# Side-chain edits in a minibinder against a calcium-binding protein

The starting design was a 64-residue minibinder that laid two helices across the strands and adjoining loops of its target, a calcium-binding protein. All structures and binding outcomes described here were computed, and none was measured.

Target sequence: MIDLTFEKYSECTFSNLRIIDSYNVGQWKHYIVTFEGEIPEELQEPEALVIVGQTNDILQIILREEGCDSPLFQFTENEKNQISNWFQAHRNHQPK

Starting binder sequence: SLAELARLIQETVDEFEREIRGTKRALARVEPGSPAGEFLERRLRYLRMLHRAYREMLAFVRAQ

The two are predicted to dock like this:
Amino acid sequence: MIDLTFEKYSECTFSNLRIIDSYNVGQWKHYIVTFEGEIPEELQEPEALVIVGQTNDILQIILREEGCDSPLFQFTENEKNQISNWFQAHRNHQPK
Amino acid sequence: SLAELARLIQETVDEFEREIRGTKRALARVEPGSPAGEFLERRLRYLRMLHRAYREMLAFVRAQ
């Protein structure tokens, strides 16, 4: 995670990723993905918002806390890649 | 096409801007600290997050 308050940076390795919700916003599909790992204690129930276009391309991945963005942390590019690679490998096995 | 994708993202950005303005107006009409006020503040934070995300997507697409 990138710590925006102290301008520090620490790579996390994620495990146990799951899609827990999906919904449409206009023509875009949003997926809520939970994950585990060595995550900063300050994060309250962190989630990834994965925004997907009509061609099923991932357009954005955003760190959320309790359904709102985190002003304190952001994903690193490596962390986004972990989520993206997992999501692409598992999208065809999701309940929705 | 990238041009069409950018147009669609721009439309979404504009919709969030309208929703933010509407939410701000609604928030101004409720009791500070009330349950309705707290809900609208949370909604406003959510809308601002989405607005920022879609502006970043738009900038990325336009830079290609």
């Amino acid at each position: 995670m990138i710590d925006l308050t102290f301008e520090k940076y620490s790579e996390c390795t994620f495990s146990n990723l799951r899609i827990i919700d999906s919904y449409n916003v206009g023509q875009w599909k949003h997926y809520i993905v939970t994950f585990e790992g060595e995550i900063p204690e300050e994060l309250q129930e962190p989630e990834a918002l994965v925004i997907v276009g009509q061609t099923n391309d991932i357009l954005q991945i955003i760190l959320r806390e309790e359904g709102c963005d985190s002003p304190l942390f952001q994903f690193t590019e490596n962390e986004k890649n972990q989520i993206s690679n997992w999501f692409q490998a598992h999208r065809n096995h999701q309940p929705k | 096409s990238l041009a069409e994708l950018a147009r669609l993202i721009q439309e979404t950005v504009d919709e969030f801007e309208r929703e933010i303005r509407g939410t701000k107006r609604a928030l101004a009409r409720v009791e500070p600290g009330s349950p309705a006020g707290e809900f609208l503040e949370r909604r406003l934070r959510y809308l601002r997050m989405l607005h920022r995300a879609y502006r970043e997507m738009l900038a990325f697409v336009r830079a290609q």

On the binder's first helix, L5, L8, I9 and T12 gathered around target W28, while F16 rested on target V25. On the second, L50, A53, Y54, E56 and M57 faced the strands, and R45, M49 and R52 reached the target loop carrying C68 and D69.

## L to F at position 5 and Y to V at position 54

With these edits present, the binder's hold was predicted to loosen, and the starting design remained the current lead. Binder L5 and Y54 had both touched target W28, with Y54 also meeting I51 and hydrogen-bonding to H30. The mutant could not be placed reliably, although valine plainly lacked tyrosine's reach and hydroxyl.

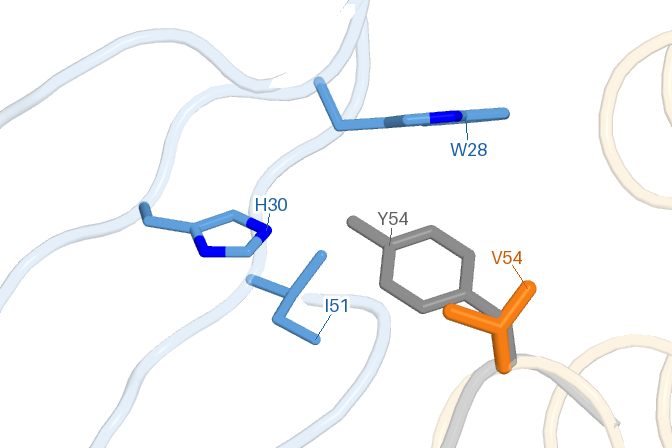
Y to V at position 54, overlaid on the earlier pose, with the old side chain gray, the new one orange and target W28, H30 and I51 blue. The close-ups each come from a single predicted structure, whose polar contacts are dashed; the text follows the consensus of the predictions, so the two can differ.

## M to F at position 49

This edit made a tighter predicted binder than the current lead and was carried forward. Binder F49 kept the methionine's contacts with target I62, R64, C68 and D69 and added target L49. The broad, rigid ring probably filled the space between strands and loop more completely.

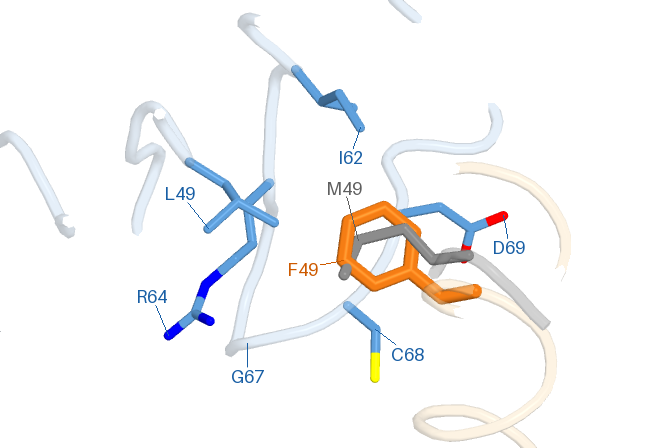
M to F at position 49, among target L49, I62, R64, C68 and D69.

## Y to E at position 46, F to M at position 49 and A to T at position 53

These edits left the modelled hold looser than the current lead's. Binder M49 retained target R64 and D69 but lost L49, I62 and C68, and binder L50 parted from target H30. Binder T53 met target I62 in place of a backbone hydrogen bond to Q60, while position 46 stayed peripheral. Loss of the F49 ring was a plausible cause, though not an isolated one.

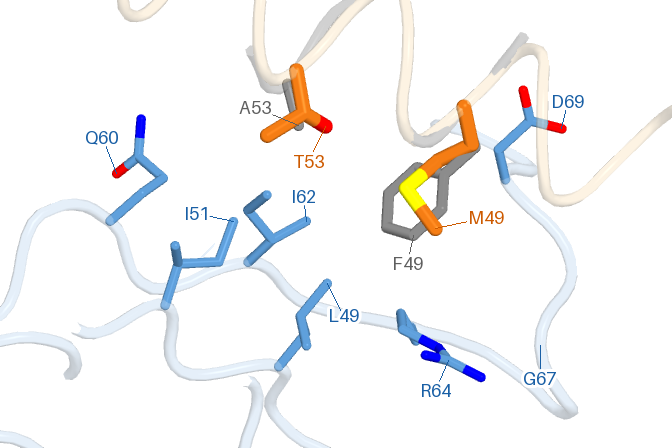
F to M at position 49 and A to T at position 53, near target L49, Q60, I62 and R64.

## L to Y at position 50

This mutant had far lower predicted affinity than the current lead. Binder Y50 lay against target H30, as leucine had, and added packing with target L49 and hydrogen bonds to Y23 and R64. These gains did not explain the result; accommodating a larger, more polar side chain may have cost more than it returned.

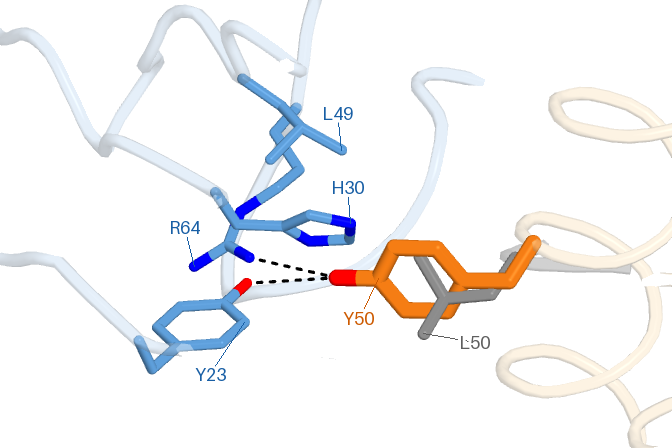
L to Y at position 50, beside target Y23, H30, L49 and R64.

## Y to W at position 54

Assessed with this edit, the binder was predicted to fall far short of the current lead. Binder Y54 had nestled among target W28, H30 and I51, hydrogen-bonding to H30, whereas the mutant had no dependable placement. Tryptophan's extra bulk and missing hydroxyl probably suited this site poorly.

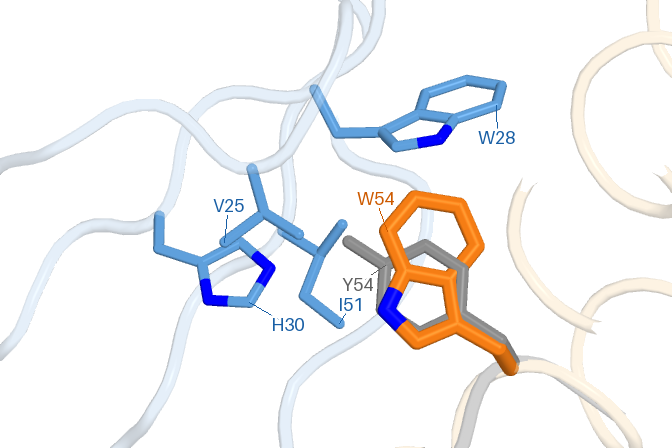
Y to W at position 54, overlaid on the earlier pose beside target V25, W28, H30 and I51.

## L to Y at position 8, F to W at position 49 and E to Q at position 56

With these edits in place, the hold was expected to loosen greatly relative to the current lead. The contacts offered no explanation: binder Y8 still met target Q27 and W28, W49 kept the phenylalanine's partners, and Q56 only grazed target Q60. Either enlarged side chain might have strained the fit.

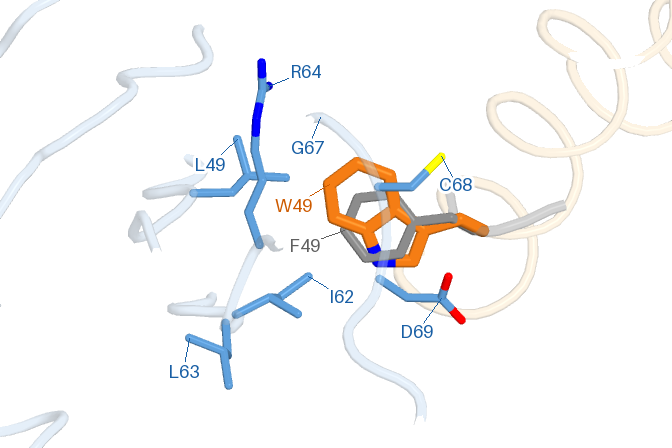
F to W at position 49, among target L49, I62, R64, C68 and D69.

## T to V at position 23 and A to V at position 53

This pair yielded a tighter predicted binder than the current lead, and both edits were kept. Binder V53 packed against target I62, whereas alanine had made a backbone hydrogen bond to target Q60. Valine's branched hydrocarbon plausibly complemented the isoleucine. Position 23 made no lasting target contact in either form, but an effect through the binder's fold remained possible.

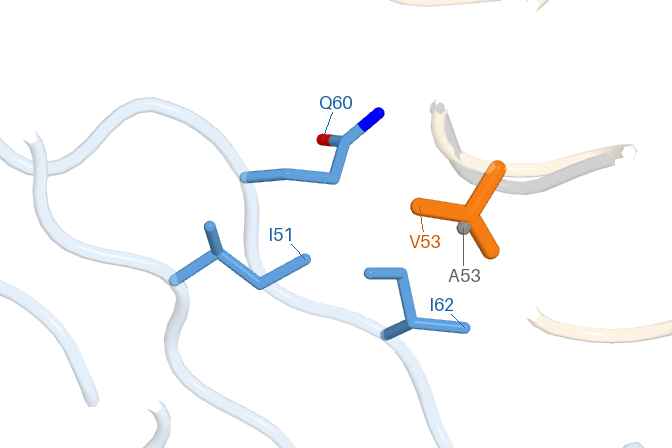
A to V at position 53, facing target I51, Q60 and I62.

## T to S at position 12, E to Q at position 56 and A to E at position 59

These edits left the computed hold much looser than the current lead's. The binder shifted, S12 lost the threonine's hydrogen bond and packing with target W28, and binder R45 lost its bond to the backbone of target D69. Positions 56 and 59 had no persistent target contact before or after. The shift could not be assigned to any single edit.

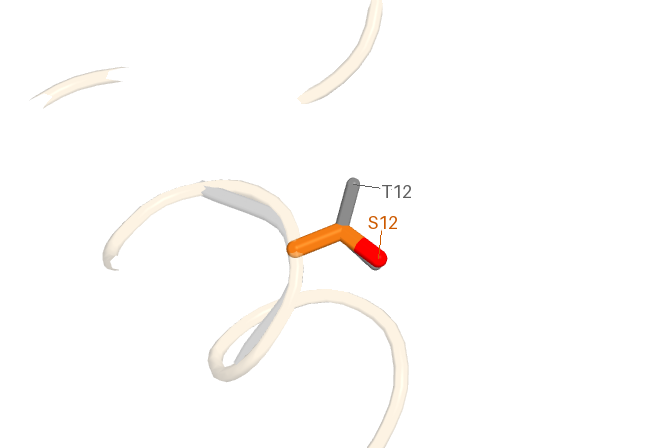
T to S at position 12, with the old binder overlaid on the new pose and no target residue near enough to draw.

## L to Y at position 50, alongside V23 and V53

This mutant's predicted affinity was far below that of the current lead. Binder Y50 again kept target H30, reached target L49 and hydrogen-bonded to Y23 and R64, while binder R45 lost its bond to the backbone of target D69. The repeated result suggested that added hydrogen bonds could not replace leucine's fit.

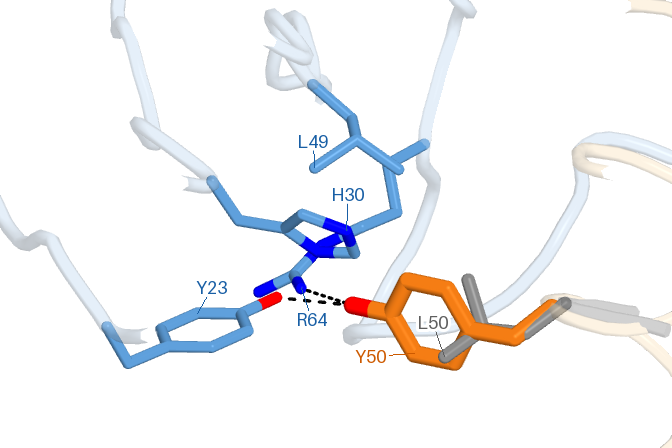
L to Y at position 50, with target Y23, H30, L49 and R64.

## F to M at position 49 and V to A at position 53

Assessed with both reversions, the binder was predicted to underperform the current lead by a wide margin. Binder M49 touched only target D69, and A53 exchanged packing on target I62 for a backbone hydrogen bond to Q60. Binder R45 also lost its hydrogen bond and salt bridge to target D69, and binder L50 left target H30. Together, F49 and V53 appeared to keep their neighbours seated.

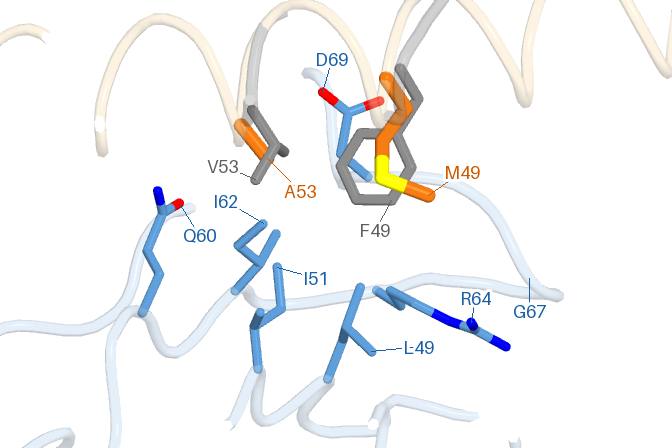
F to M at position 49 and V to A at position 53, near target L49, Q60, I62, R64 and D69.

## F to R at position 49 and Y to F at position 54

When both edits were present, the modelled hold loosened sharply against the current lead. The binder adopted a different pose, in which R49 abandoned the phenylalanine's site to pack and form a salt bridge with target E66. Binder F54 retained none of the tyrosine's contacts with target W28, H30 and I51. The added charge, the missing hydroxyl or both may have been responsible.

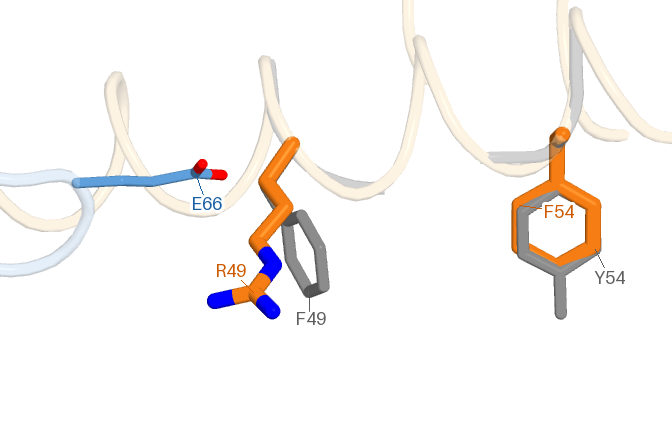
F to R at position 49 and Y to F at position 54, with target E66 and the old binder overlaid on the new pose.

## R to V at position 45 and Y to V at position 54

These edits made a far looser predicted binder than the current lead, with no trustworthy pose. Binder R45 had touched target C68 and joined D69 through a salt bridge and a backbone hydrogen bond, while Y54 had engaged target W28, H30 and I51. Short, nonpolar valines could presumably replace neither.

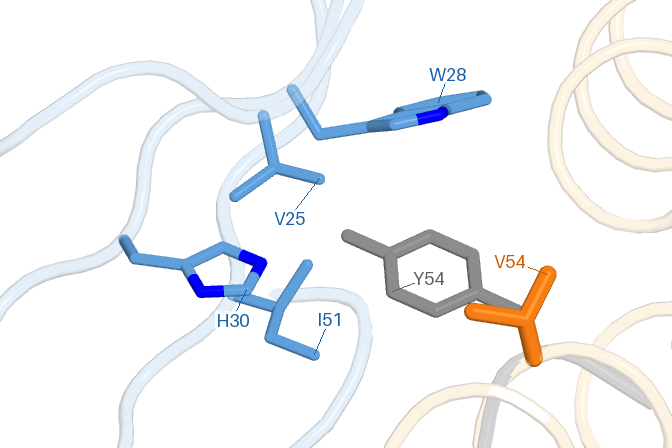
Y to V at position 54, overlaid on the earlier pose near target V25, W28, H30 and I51.

## E to R at position 38, E to Q at position 56 and F to T at position 60

These edits left the predicted hold tighter than the current lead's, and all were carried forward. Contacts explained little: binder Q56 now brushed target Q60 and I62, while positions 38 and 60 remained without regular target partners. Reducing negative charge may have suited a target that is acidic overall, but no edit was tested alone.

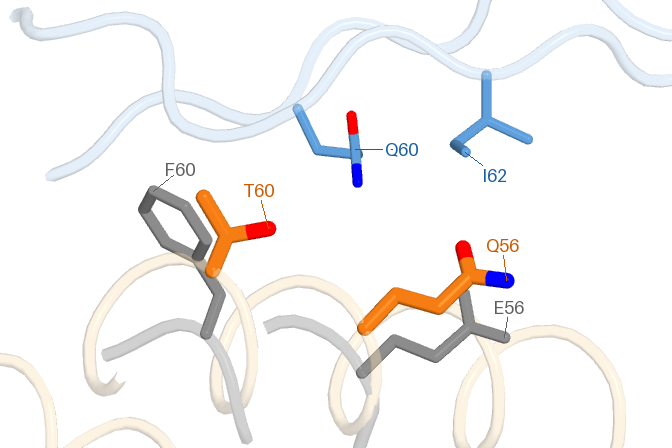
E to Q at position 56 and F to T at position 60, with target Q60 and I62.

## T to S at position 12

This mutant's computed affinity was similar to the current lead's, and it was not adopted. Binder S12 kept the hydrogen bond to target W28 but lost the packing, while binder F16 gained contact with target V25. Threonine's methyl group thus seemed dispensable here, so serine alone probably did not explain the earlier shifted mutant.

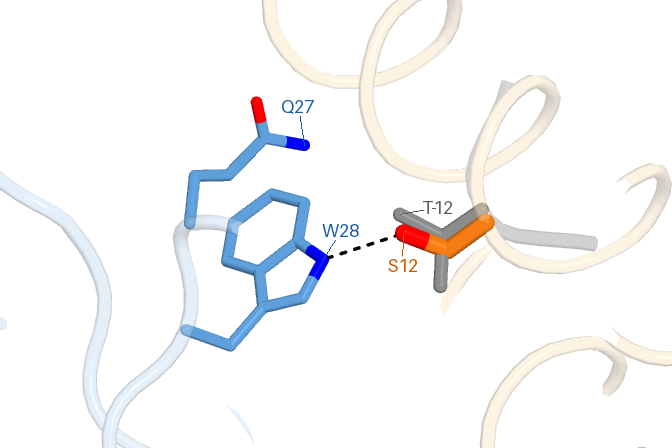
T to S at position 12, beside target Q27 and W28.

## F to L at position 49 and R to Y at position 52

Assessed with this pair, the binder was predicted to perform far below the current lead and could not be positioned with confidence. Binder F49 had spanned the target's strands and loop, whereas R52 had only skimmed target D69. Leucine may have underfilled the ring's site, although tyrosine could also have interfered.

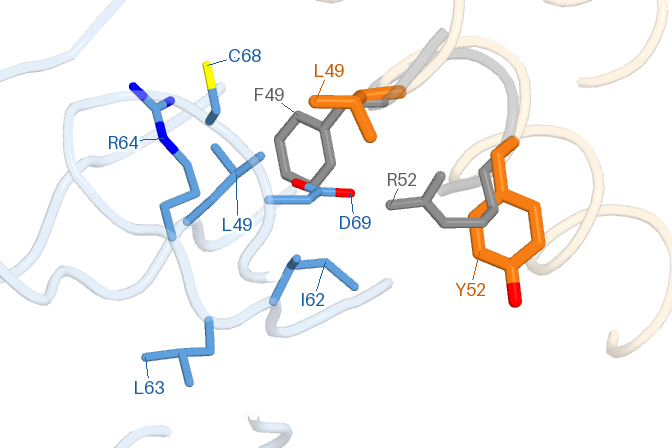
F to L at position 49 and R to Y at position 52, near target L49, I62, R64, C68 and D69.

## G to S at position 22

This edit made the binder neither tighter nor looser than the current lead in the prediction, and it was set aside. Neither glycine nor serine engaged the target consistently, which fitted a small change on the first helix outside the interface.

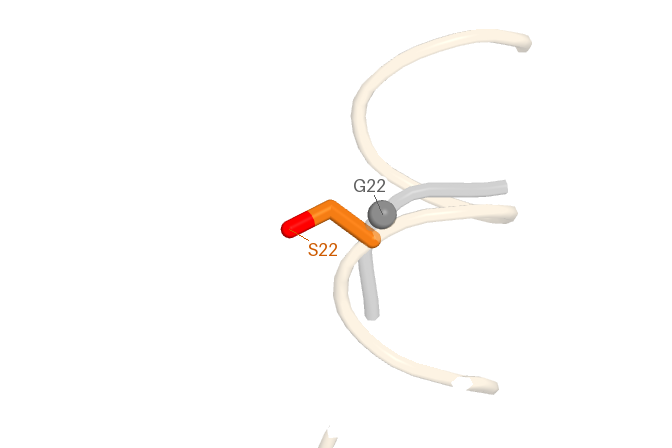
G to S at position 22, with no target residue close enough to draw.

## E to D at position 19, F to M at position 49 and V to T at position 53

These edits left the expected hold looser than the current lead's. Binder M49 kept only target I62 and D69, the more polar T53 scarcely reached target I51, Q60 and I62, and position 19 stayed off the interface. The salt bridge to target D69 passed from binder R45 to R52; binder L50 lost target H30, and F16 gained target V25. Poorer packing at positions 49 and 53 was the likeliest explanation.

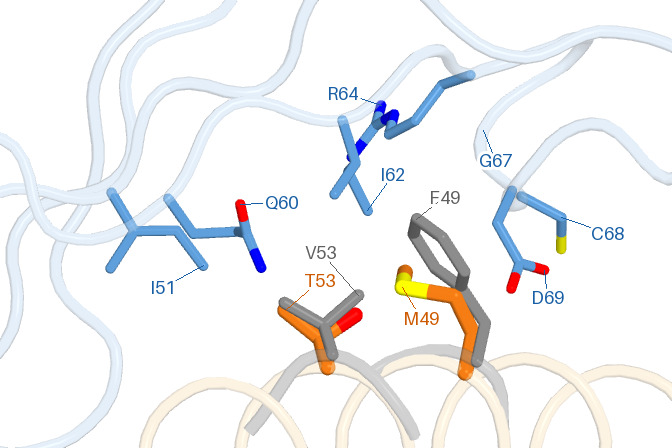
F to M at position 49 and V to T at position 53, near target I51, Q60, I62, R64 and D69.

## The retained edits and what the predictions favored

The best design was predicted to bind far better than the start. It carried T to V at position 23, E to R at position 38, M to F at position 49, A to V at position 53, E to Q at position 56 and F to T at position 60, and its interface was modelled with confidence.

Final binder sequence: SLAELARLIQETVDEFEREIRGVKRALARVEPGSPAGRFLERRLRYLRFLHRVYRQMLATVRAQ

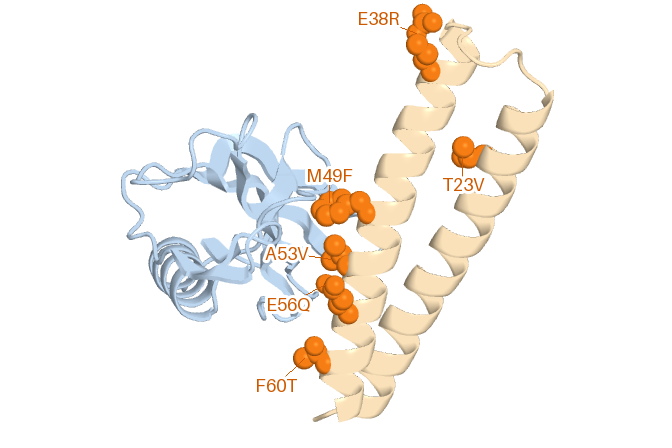
The final complex, with the target pale blue, the binder pale orange and side chains differing from the start as orange spheres.

The predictions favored a closely fitted, largely nonpolar face on the binder's second helix. Phenylalanine suited position 49, between target L49, I62, R64 and the adjoining loop. Leucine suited position 50, against target H30, and tyrosine suited position 54, packing on target W28 and I51 while hydrogen-bonding to H30. A small branched hydrophobe at position 53 also appeared favorable against target I62, although it was never tested alone.

Around this core, binder R45 supplied a positive charge to target D69, and M57 covered target I51, L59 and Q60. Binder L5, L8 and I9 gave target W28 aliphatic packing, while either threonine or serine at position 12 could provide its hydrogen bond.

The predictions argued most directly against tyrosine at binder position 50 and tryptophan at position 54. Every mutant that replaced F49 or Y54 also fared worse, though mostly in company with other edits. Overall, they favored preserving the size and shape of the central side chains over enlarging them to gain contacts.